An exposed helix that mixes small nonpolar side chains with polar ones, flanked by charged residues, asks a binder to match both shape and charge. Such a site was the subject here, on a cytidine deaminase from Alphaproteobacteria. All structures were predicted, and the binding outcomes were computed from their interfaces, not measured.

Target sequence: MSDKTRKSLKKLPVGVQAQMMSLAHAALENAHAPYSGFAVGACVLTKDGHLYAGCNVENASYPCGTCAEEGALAAMVSSGGKKKLEAVLVMGAGKIAPTPCGACRQRIAEFGGKDTRILVCDEKKVQGLHVLGDLLPKTFSLKKPLKKT

Starting minibinder, 93 residues: SSDLSEEEIAERRRVVRELAERVLRKVREKAAKMKKTPKVRRYLRKAERAFAEVQRMLANPEVPIDDLEAAFYDLVLPAQKILTFEDLHEIMN

Here is the predicted structure of the unmutated complex.
């Protein structure tokens, strides 16, 4: 039943995965990461098969920086198309396969669900496949005062 | 990955074979119509070498599927310097 956890073991079709990696890599090449030196690209796949990419854009005022996933989601929303996520791919430069941070997991949750696939890869290959439900098992669910969520 | 059945692995290998052939064919077609700049020659050569590596891996059934797919992606990287994203989308779908 939480058998969607087993769904995290299913790979995307070869062509879809290759396209997502291609777009994430192209975005990664344009990343603005002078402060960390760590470039990240991302690509989101909508439920109706459209792809949008983004890269991290750092800022000297760190709260003003944006992560790659945020950029891909912004592109998706600004396109005016479907906003429901099938999958998100995150690619780190070199041999680093970055897992989305907690804030980006919550940003993905706005348009995805427990079954949304999260692919983490380096520039060469997918190194991890998760579902969002495993990475963010409890979403904001409440009748309590909204403090910051 | 290690979670795939033998049948799923065989299907993914078949798809890699088909897509790699489509990618290289389109790269060759486009490059033949382009001015032969150093950039075009470099990326065509990289695509040819990557395609040869994919073919070598396909001939060996013991190559892990994740390694085969990584080799396929190594073909896509130089190919995308010659092909448009629309070209790749059409090939992959």
């Amino acid at each position: 039943m939480s058998d969607k956890t087993r769904k995290s073991l299913k790979k995307l079709p070869v062509g879809v995965q290759a396209q997502m990696m291609s777009l994430a890599h192209a975005a990664l090449e344009n990343a603005h990461a002078p402060y960390s030196g760590f470039a990240v690209g991302a690509c989101v796949l909508t439920k109706d098969g459209h792809l949008y990419a983004g890269c991290n854009v750092e800022n000297a005022s760190y709260p003003c920086g944006t992560c790659a996933e945020e950029g891909a989601l912004a592109a998706m929303v600004s396109s005016g198309g479907k906003k429901k996520l099938e999958a998100v791919l995150v690619m780190g430069a070199g041999k680093i396969a970055p897992t989305p941070c907690g804030a980006c997991r919550q940003r993905i949750a706005e348009f995805g669900g427990k079954d949304t696939r999260i692919l983490v890869c380096d520039e060469k290959k997918v190194q991890g496949l998760h579902v969002l439900g495993d990475l963010l098992p409890k979403t904001f669910s409440l009748k309590k005062p909204l403090k910051k969520t | 990955s290690s979670d795939l059945s033998e049948e799923e692995i065989a299907e993914r290998r078949r798809v890699v074979r088909e897509l790699a052939e489509r990618v290289l064919r389109k790269v060759r077609e486009k490059a033949a119509k382009m001015k032969k700049t150093p950039k075009v020659r470099r990326y065509l050569r990289k695509a040819e070498r990557a395609f040869a590596e994919v073919q070598r891996m396909l001939a060996n059934p013991e190559v892990p599927i994740d390694d085969l797919e990584a080799a396929f992606y190594d073909l896509v990287l130089p190919a995308q310097k010659i092909l448009t994203f629309e070209d790749l989308h059409e090939i992959m779908n």

## R12A and M92A

Binder Arg12 lay against target Lys11 and Val14 and hydrogen-bonded to the Leu12 backbone, while Met92 rested on target Gly15 and Gln19. Cutting both to alanine was predicted to be severely damaging. Ala12 kept only target Val14, Ala92 met target Gln19 and Leu23, and the binder shifted, losing salt bridges to target Lys11 and Lys125. Either truncation could have been responsible.

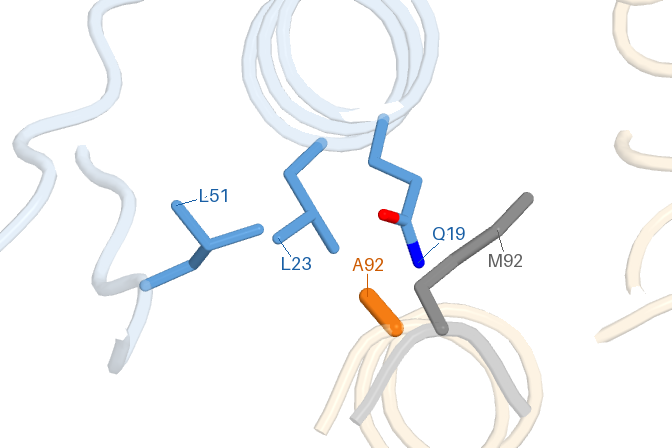
M92A near target Gln19, Leu23 and Leu51 (blue), with the old side chain (gray) overlaid on the new (orange). Dashes in these pictures mark polar contacts in a single prediction; the discussion ignores those that don't recur across predictions.

## R12K and V76A

This mutant gave Arg12 a lysine side chain and trimmed Val76, which grazed target Ala18 and Ser22. The pair was predicted to be damaging. Lys12 kept the backbone hydrogen bond, but the pose moved and binder Asp66 lost target Lys11. Conserving the charge evidently did not suffice in this combination.

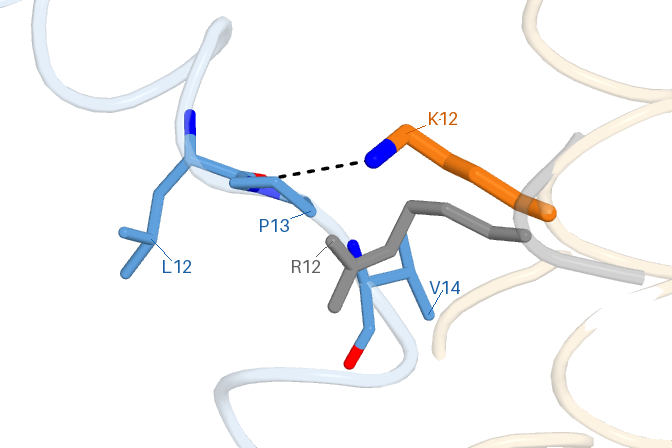
R12K beside target Leu12, Pro13 and Val14, with the old binder laid onto the new pose.

## K35P

Binder Lys35 occupied a loop without lasting target contact. Proline was predicted to be tolerated and likewise made none. As with every neutral result, the parent sequence (the best design so far) stayed unchanged.

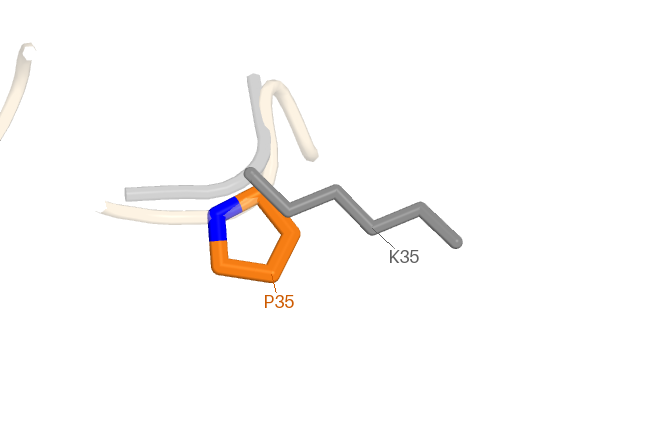
K35P, with no target residue close enough to draw.

## D66W and N93Y

Asp66 in binder helix 3 formed a salt bridge with target Lys11, and the terminal Asn93 brushed target Gln19. Two aromatic replacements were predicted to be highly damaging, leaving no reliable pose. Loss of the charge pair was a plausible cause, though neither substitution was tested alone.

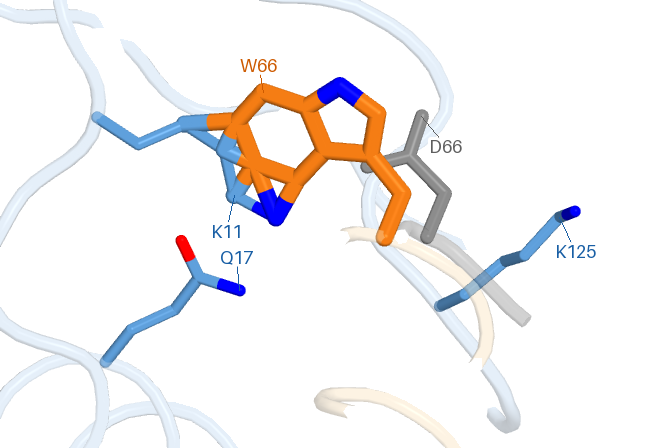
D66W with target Lys11, Gln17 and Lys125.

## E53R

Glu53, in binder helix 2, had no steady partner on the target. Reversing its charge was predicted to make little difference, probably because arginine also stayed outside the interface.

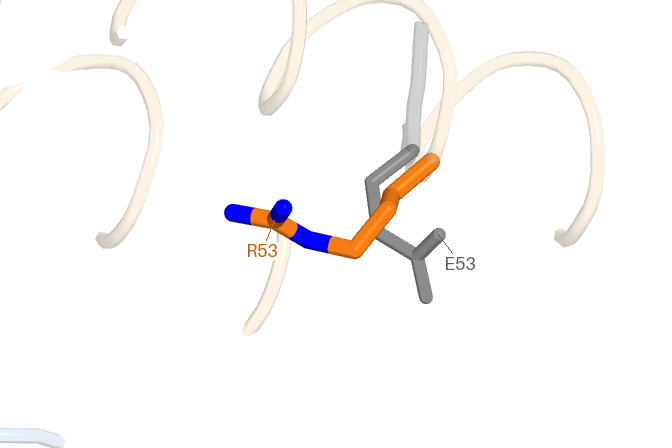
E53R, with no target residue in drawing range.

## D3E

Near the binder's N terminus, Asp3 made no persistent target contact. The prediction for glutamate was neutral, and the longer acid found no partner either.

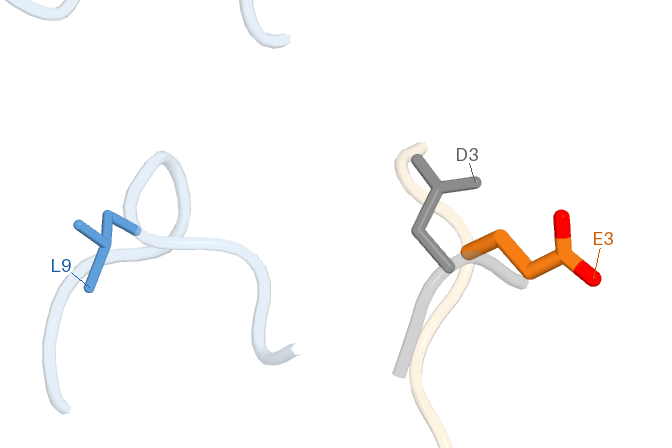
D3E with target Leu9.

## E69G

Glu69 in binder helix 3 supplied another salt bridge to target Lys11. Glycine alone was predicted to be severely damaging, and the binder could no longer be placed with confidence. The substitution removed the carboxylate and may also have loosened the helix.

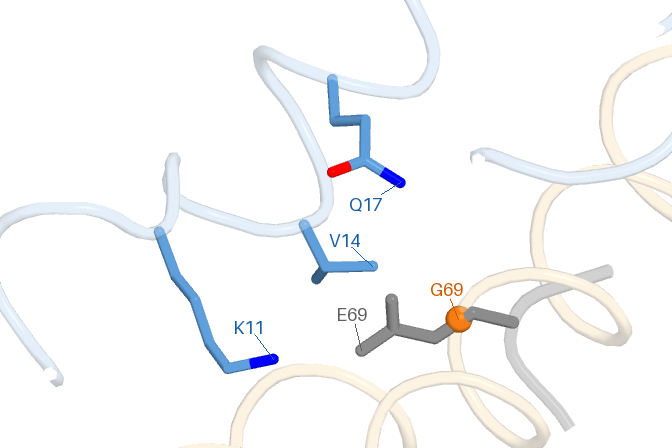
E69G near target Lys11, Val14 and Gln17.

## L19F and D74E

Binder Leu19 lightly touched target Val14 and Gly15, and Asp74 paired with target Lys124. Enlarging both was predicted to do great damage. Phe19 reached target Gln19, Glu74 had no stable partner, and in the shifted pose binder Asp67 and Glu69 lost their salt bridges. The added bulk may have pushed these charges out of register.

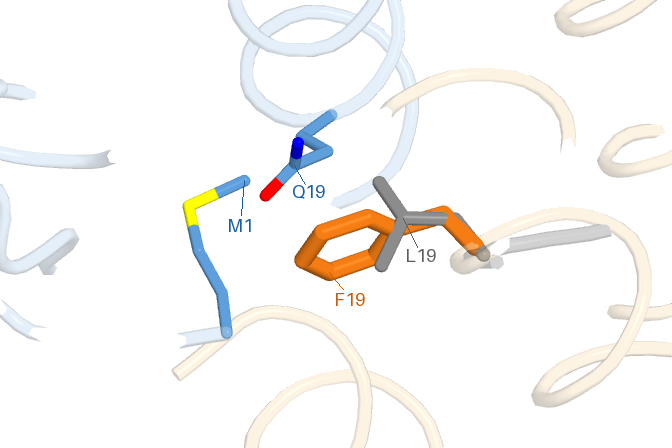
L19F with target Met1 and Gln19, the old binder superposed on the new pose.

## E69R

Here Glu69, the partner of target Lys11, became arginine. The reversal was predicted to be strongly damaging, with no dependable pose. Since arginine suits helices yet fared as badly as glycine, the missing negative charge was the likelier common cause.

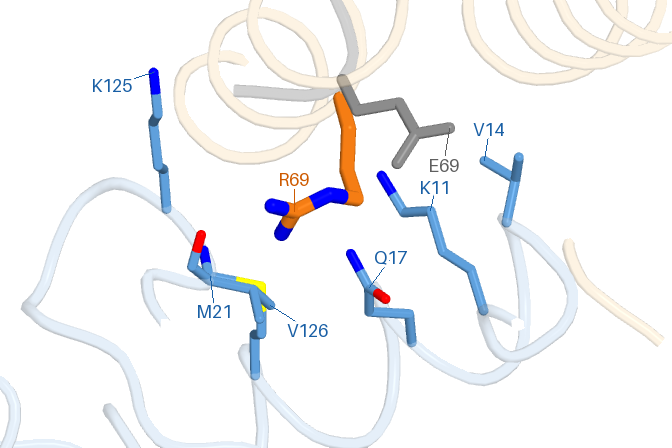
E69R laid onto the earlier pose, near target Lys11, Val14, Gln17 and Lys125.

## Q80L

Gln80 in binder helix 3 sat against target Ser22 and hydrogen-bonded to it. Leucine was predicted to be advantageous and entered the parent sequence. Leu80 itself only skimmed Ser22, but binder Glu69 and Tyr73 gained hydrogen bonds to target Gln17 and His25, respectively, and binder Phe85 settled on Ser22. Contacts with target Met91 and Glu29 were lost. The benefit seemed to come from better seating of other side chains.

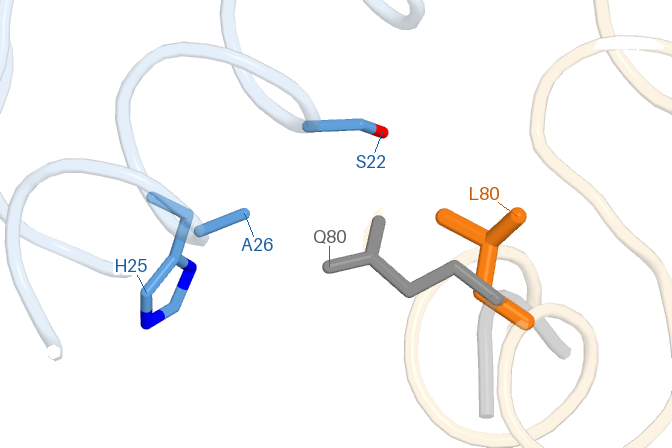
Q80L beside target Ser22, His25 and Ala26.

## D74E

In the new parent sequence, Asp74 only just reached target Lys124. Glutamate on its own was predicted to be tolerated. It leaned on that lysine without benefit, which cast suspicion on L19F in the earlier pair, although the backgrounds differed.

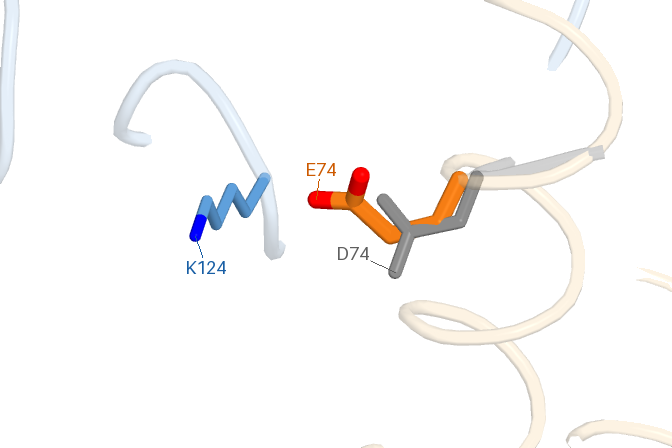
D74E next to target Lys124.

## D3N and L19F

Binder Asp3 still lacked a partner, whereas Leu19 now rested on target Val14. Together the substitutions were predicted to be damaging. Phe19 contacted target Gly15 instead, and binder Met92 gained target Ala18. With Asn3 making no contact, a poorly fitting ring was the more probable cause, but it was not isolated.

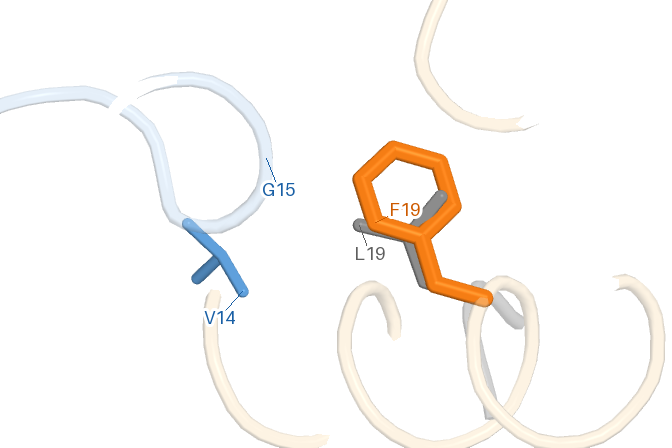
L19F beside target Val14 and Gly15.

## F85P

Phe85 in binder helix 4 covered target Ser22, Leu23 and Ala26. Severe damage was predicted for proline. It held none of these contacts, and the hydrogen bonds to target Gln17 and His25 disappeared too. Both the missing ring and proline's tendency to distort helices could have contributed.

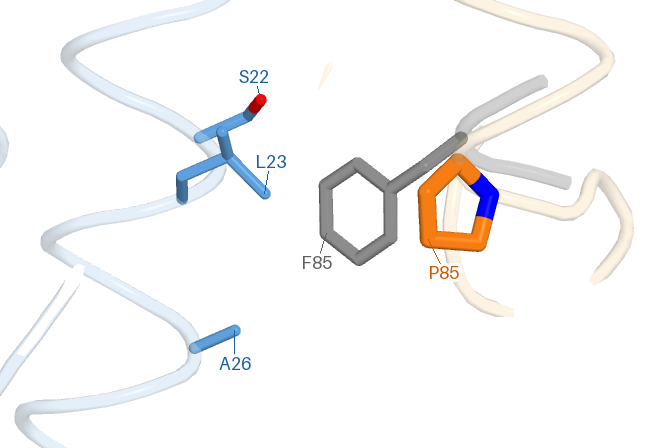
F85P with target Ser22, Leu23 and Ala26.

## L80I and L88M

Binder Leu80 made only glancing contact with target Ser22, and Leu88 in helix 4 lay on target Gln19. This mutant was predicted to be advantageous and became the parent sequence. Ile80 fitted against target Ser22 and His25, while Met88 spanned target Ala18, Gln19 and Ser22. The pose shifted, bringing binder Glu69 and Tyr73 onto target Val14 and drawing Arg12 away from target Leu12 and the like-charged Lys11. Broader packing and less repulsion may explain the gain, which could not be assigned to either substitution alone.

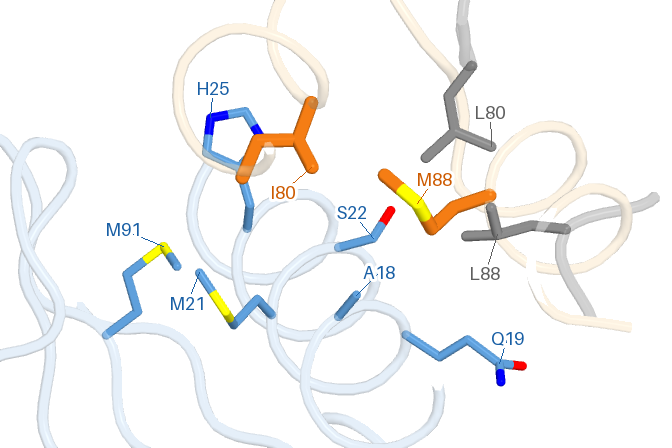
L80I and L88M among target Ala18, Gln19, Ser22 and His25.

## V76K and H89Y

Binder Val76 now nestled against target Ala18 and Met21, while His89 scarcely met target Gln19. The double substitution was predicted to be very damaging, and no trustworthy pose emerged. Burying lysine's charge in a nonpolar patch was a likely cost, though a role for Tyr89 could not be excluded.

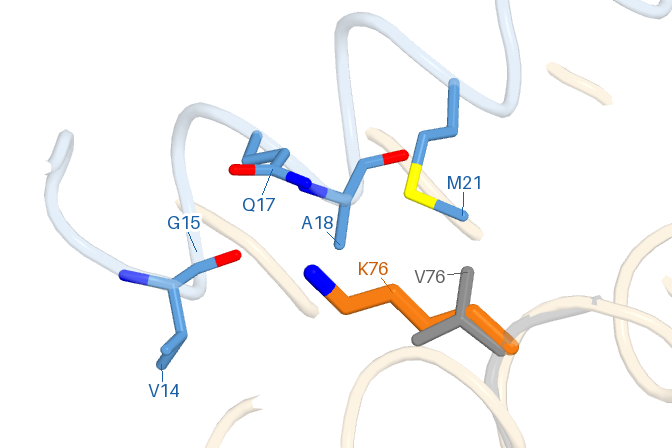
V76K laid onto the earlier pose, near target Val14, Ala18 and Met21.

## M92T

Binder Met92 stretched across target Gly15, Ala18 and Gln19. Threonine was predicted to be tolerated. It kept Gly15 and Gln19 and hydrogen-bonded to the latter, perhaps offsetting the loss of Ala18 and of binder Val16's contact with target Val14.

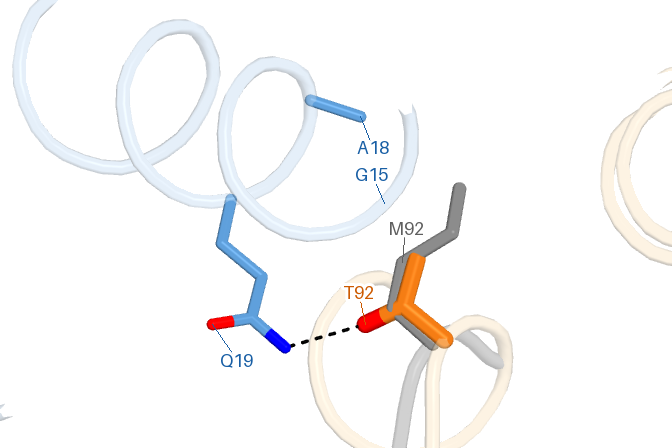
M92T beside target Gly15, Ala18 and Gln19.

## R12E and E69K

Binder Arg12 was by now marginal to target Lys11, while Glu69 bridged to that lysine and touched target Val14. Reversing both charges was predicted to be severely damaging. In a different pose, Glu12 met target Val14 and the Gly15 backbone, and Lys69 had no steady partner. An acid at position 12 apparently could not stand in for the one at 69.

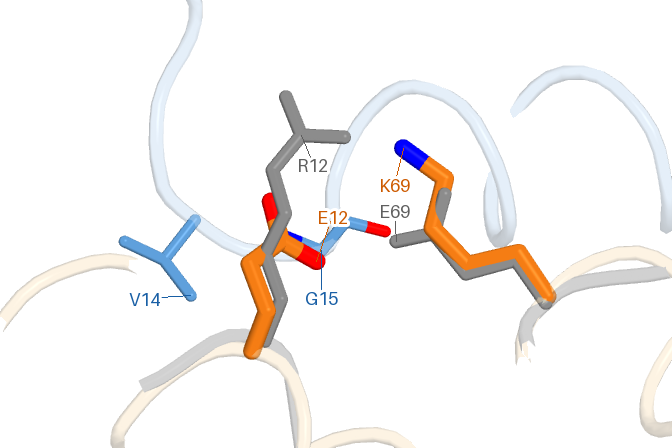
R12E and E69K with target Val14 and Gly15, the old binder laid onto the new pose.

## The resulting design

The best design carried isoleucine at position 80, reached by way of leucine, and methionine at 88. It was predicted to be far better than the start, with a confidently modelled interface.

Final sequence: SSDLSEEEIAERRRVVRELAERVLRKVREKAAKMKKTPKVRRYLRKAERAFAEVQRMLANPEVPIDDLEAAFYDLVLPAIKILTFEDMHEIMN

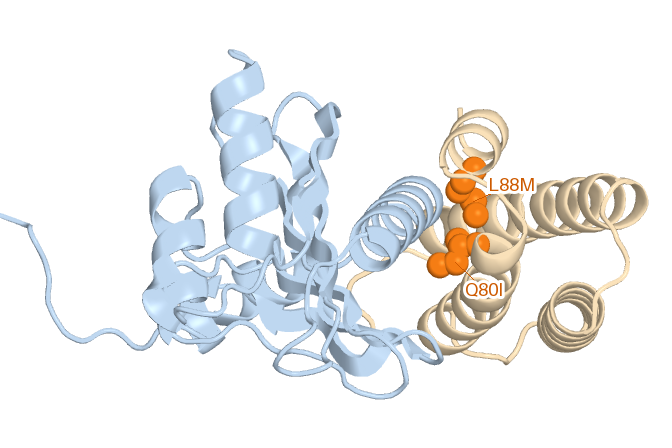
The final complex, with the target pale blue, the binder pale orange and the side chains that differ from the start as orange spheres.

The predictions favored a binder that laid helices 3 and 4 over the target helix, with acids facing target Lys11. Binder Glu69 had the clearest support, and Asp66 shared its partner. On the other flank, binder Asp74 and Lys81 paired with target Lys125 and Glu123.

Between these charges, the models favored nonpolar and aromatic packing. Binder Val16, Phe72, Tyr73, Val76 and Leu77 together covered target Val14, Ala18 and Met21, though of these only Val76 was varied. Ile80, Phe85 and Met88 extended that surface around target Gln19, Ser22 and His25. Position 92 accepted methionine or threonine, and changes outside the interface gained nothing.

The predictions argued against removing or reversing the charge at binder position 69 and against proline at 85. With less certainty, because the evidence came from double mutants, they also disfavored lysine at 76, tryptophan at 66 and phenylalanine at 19.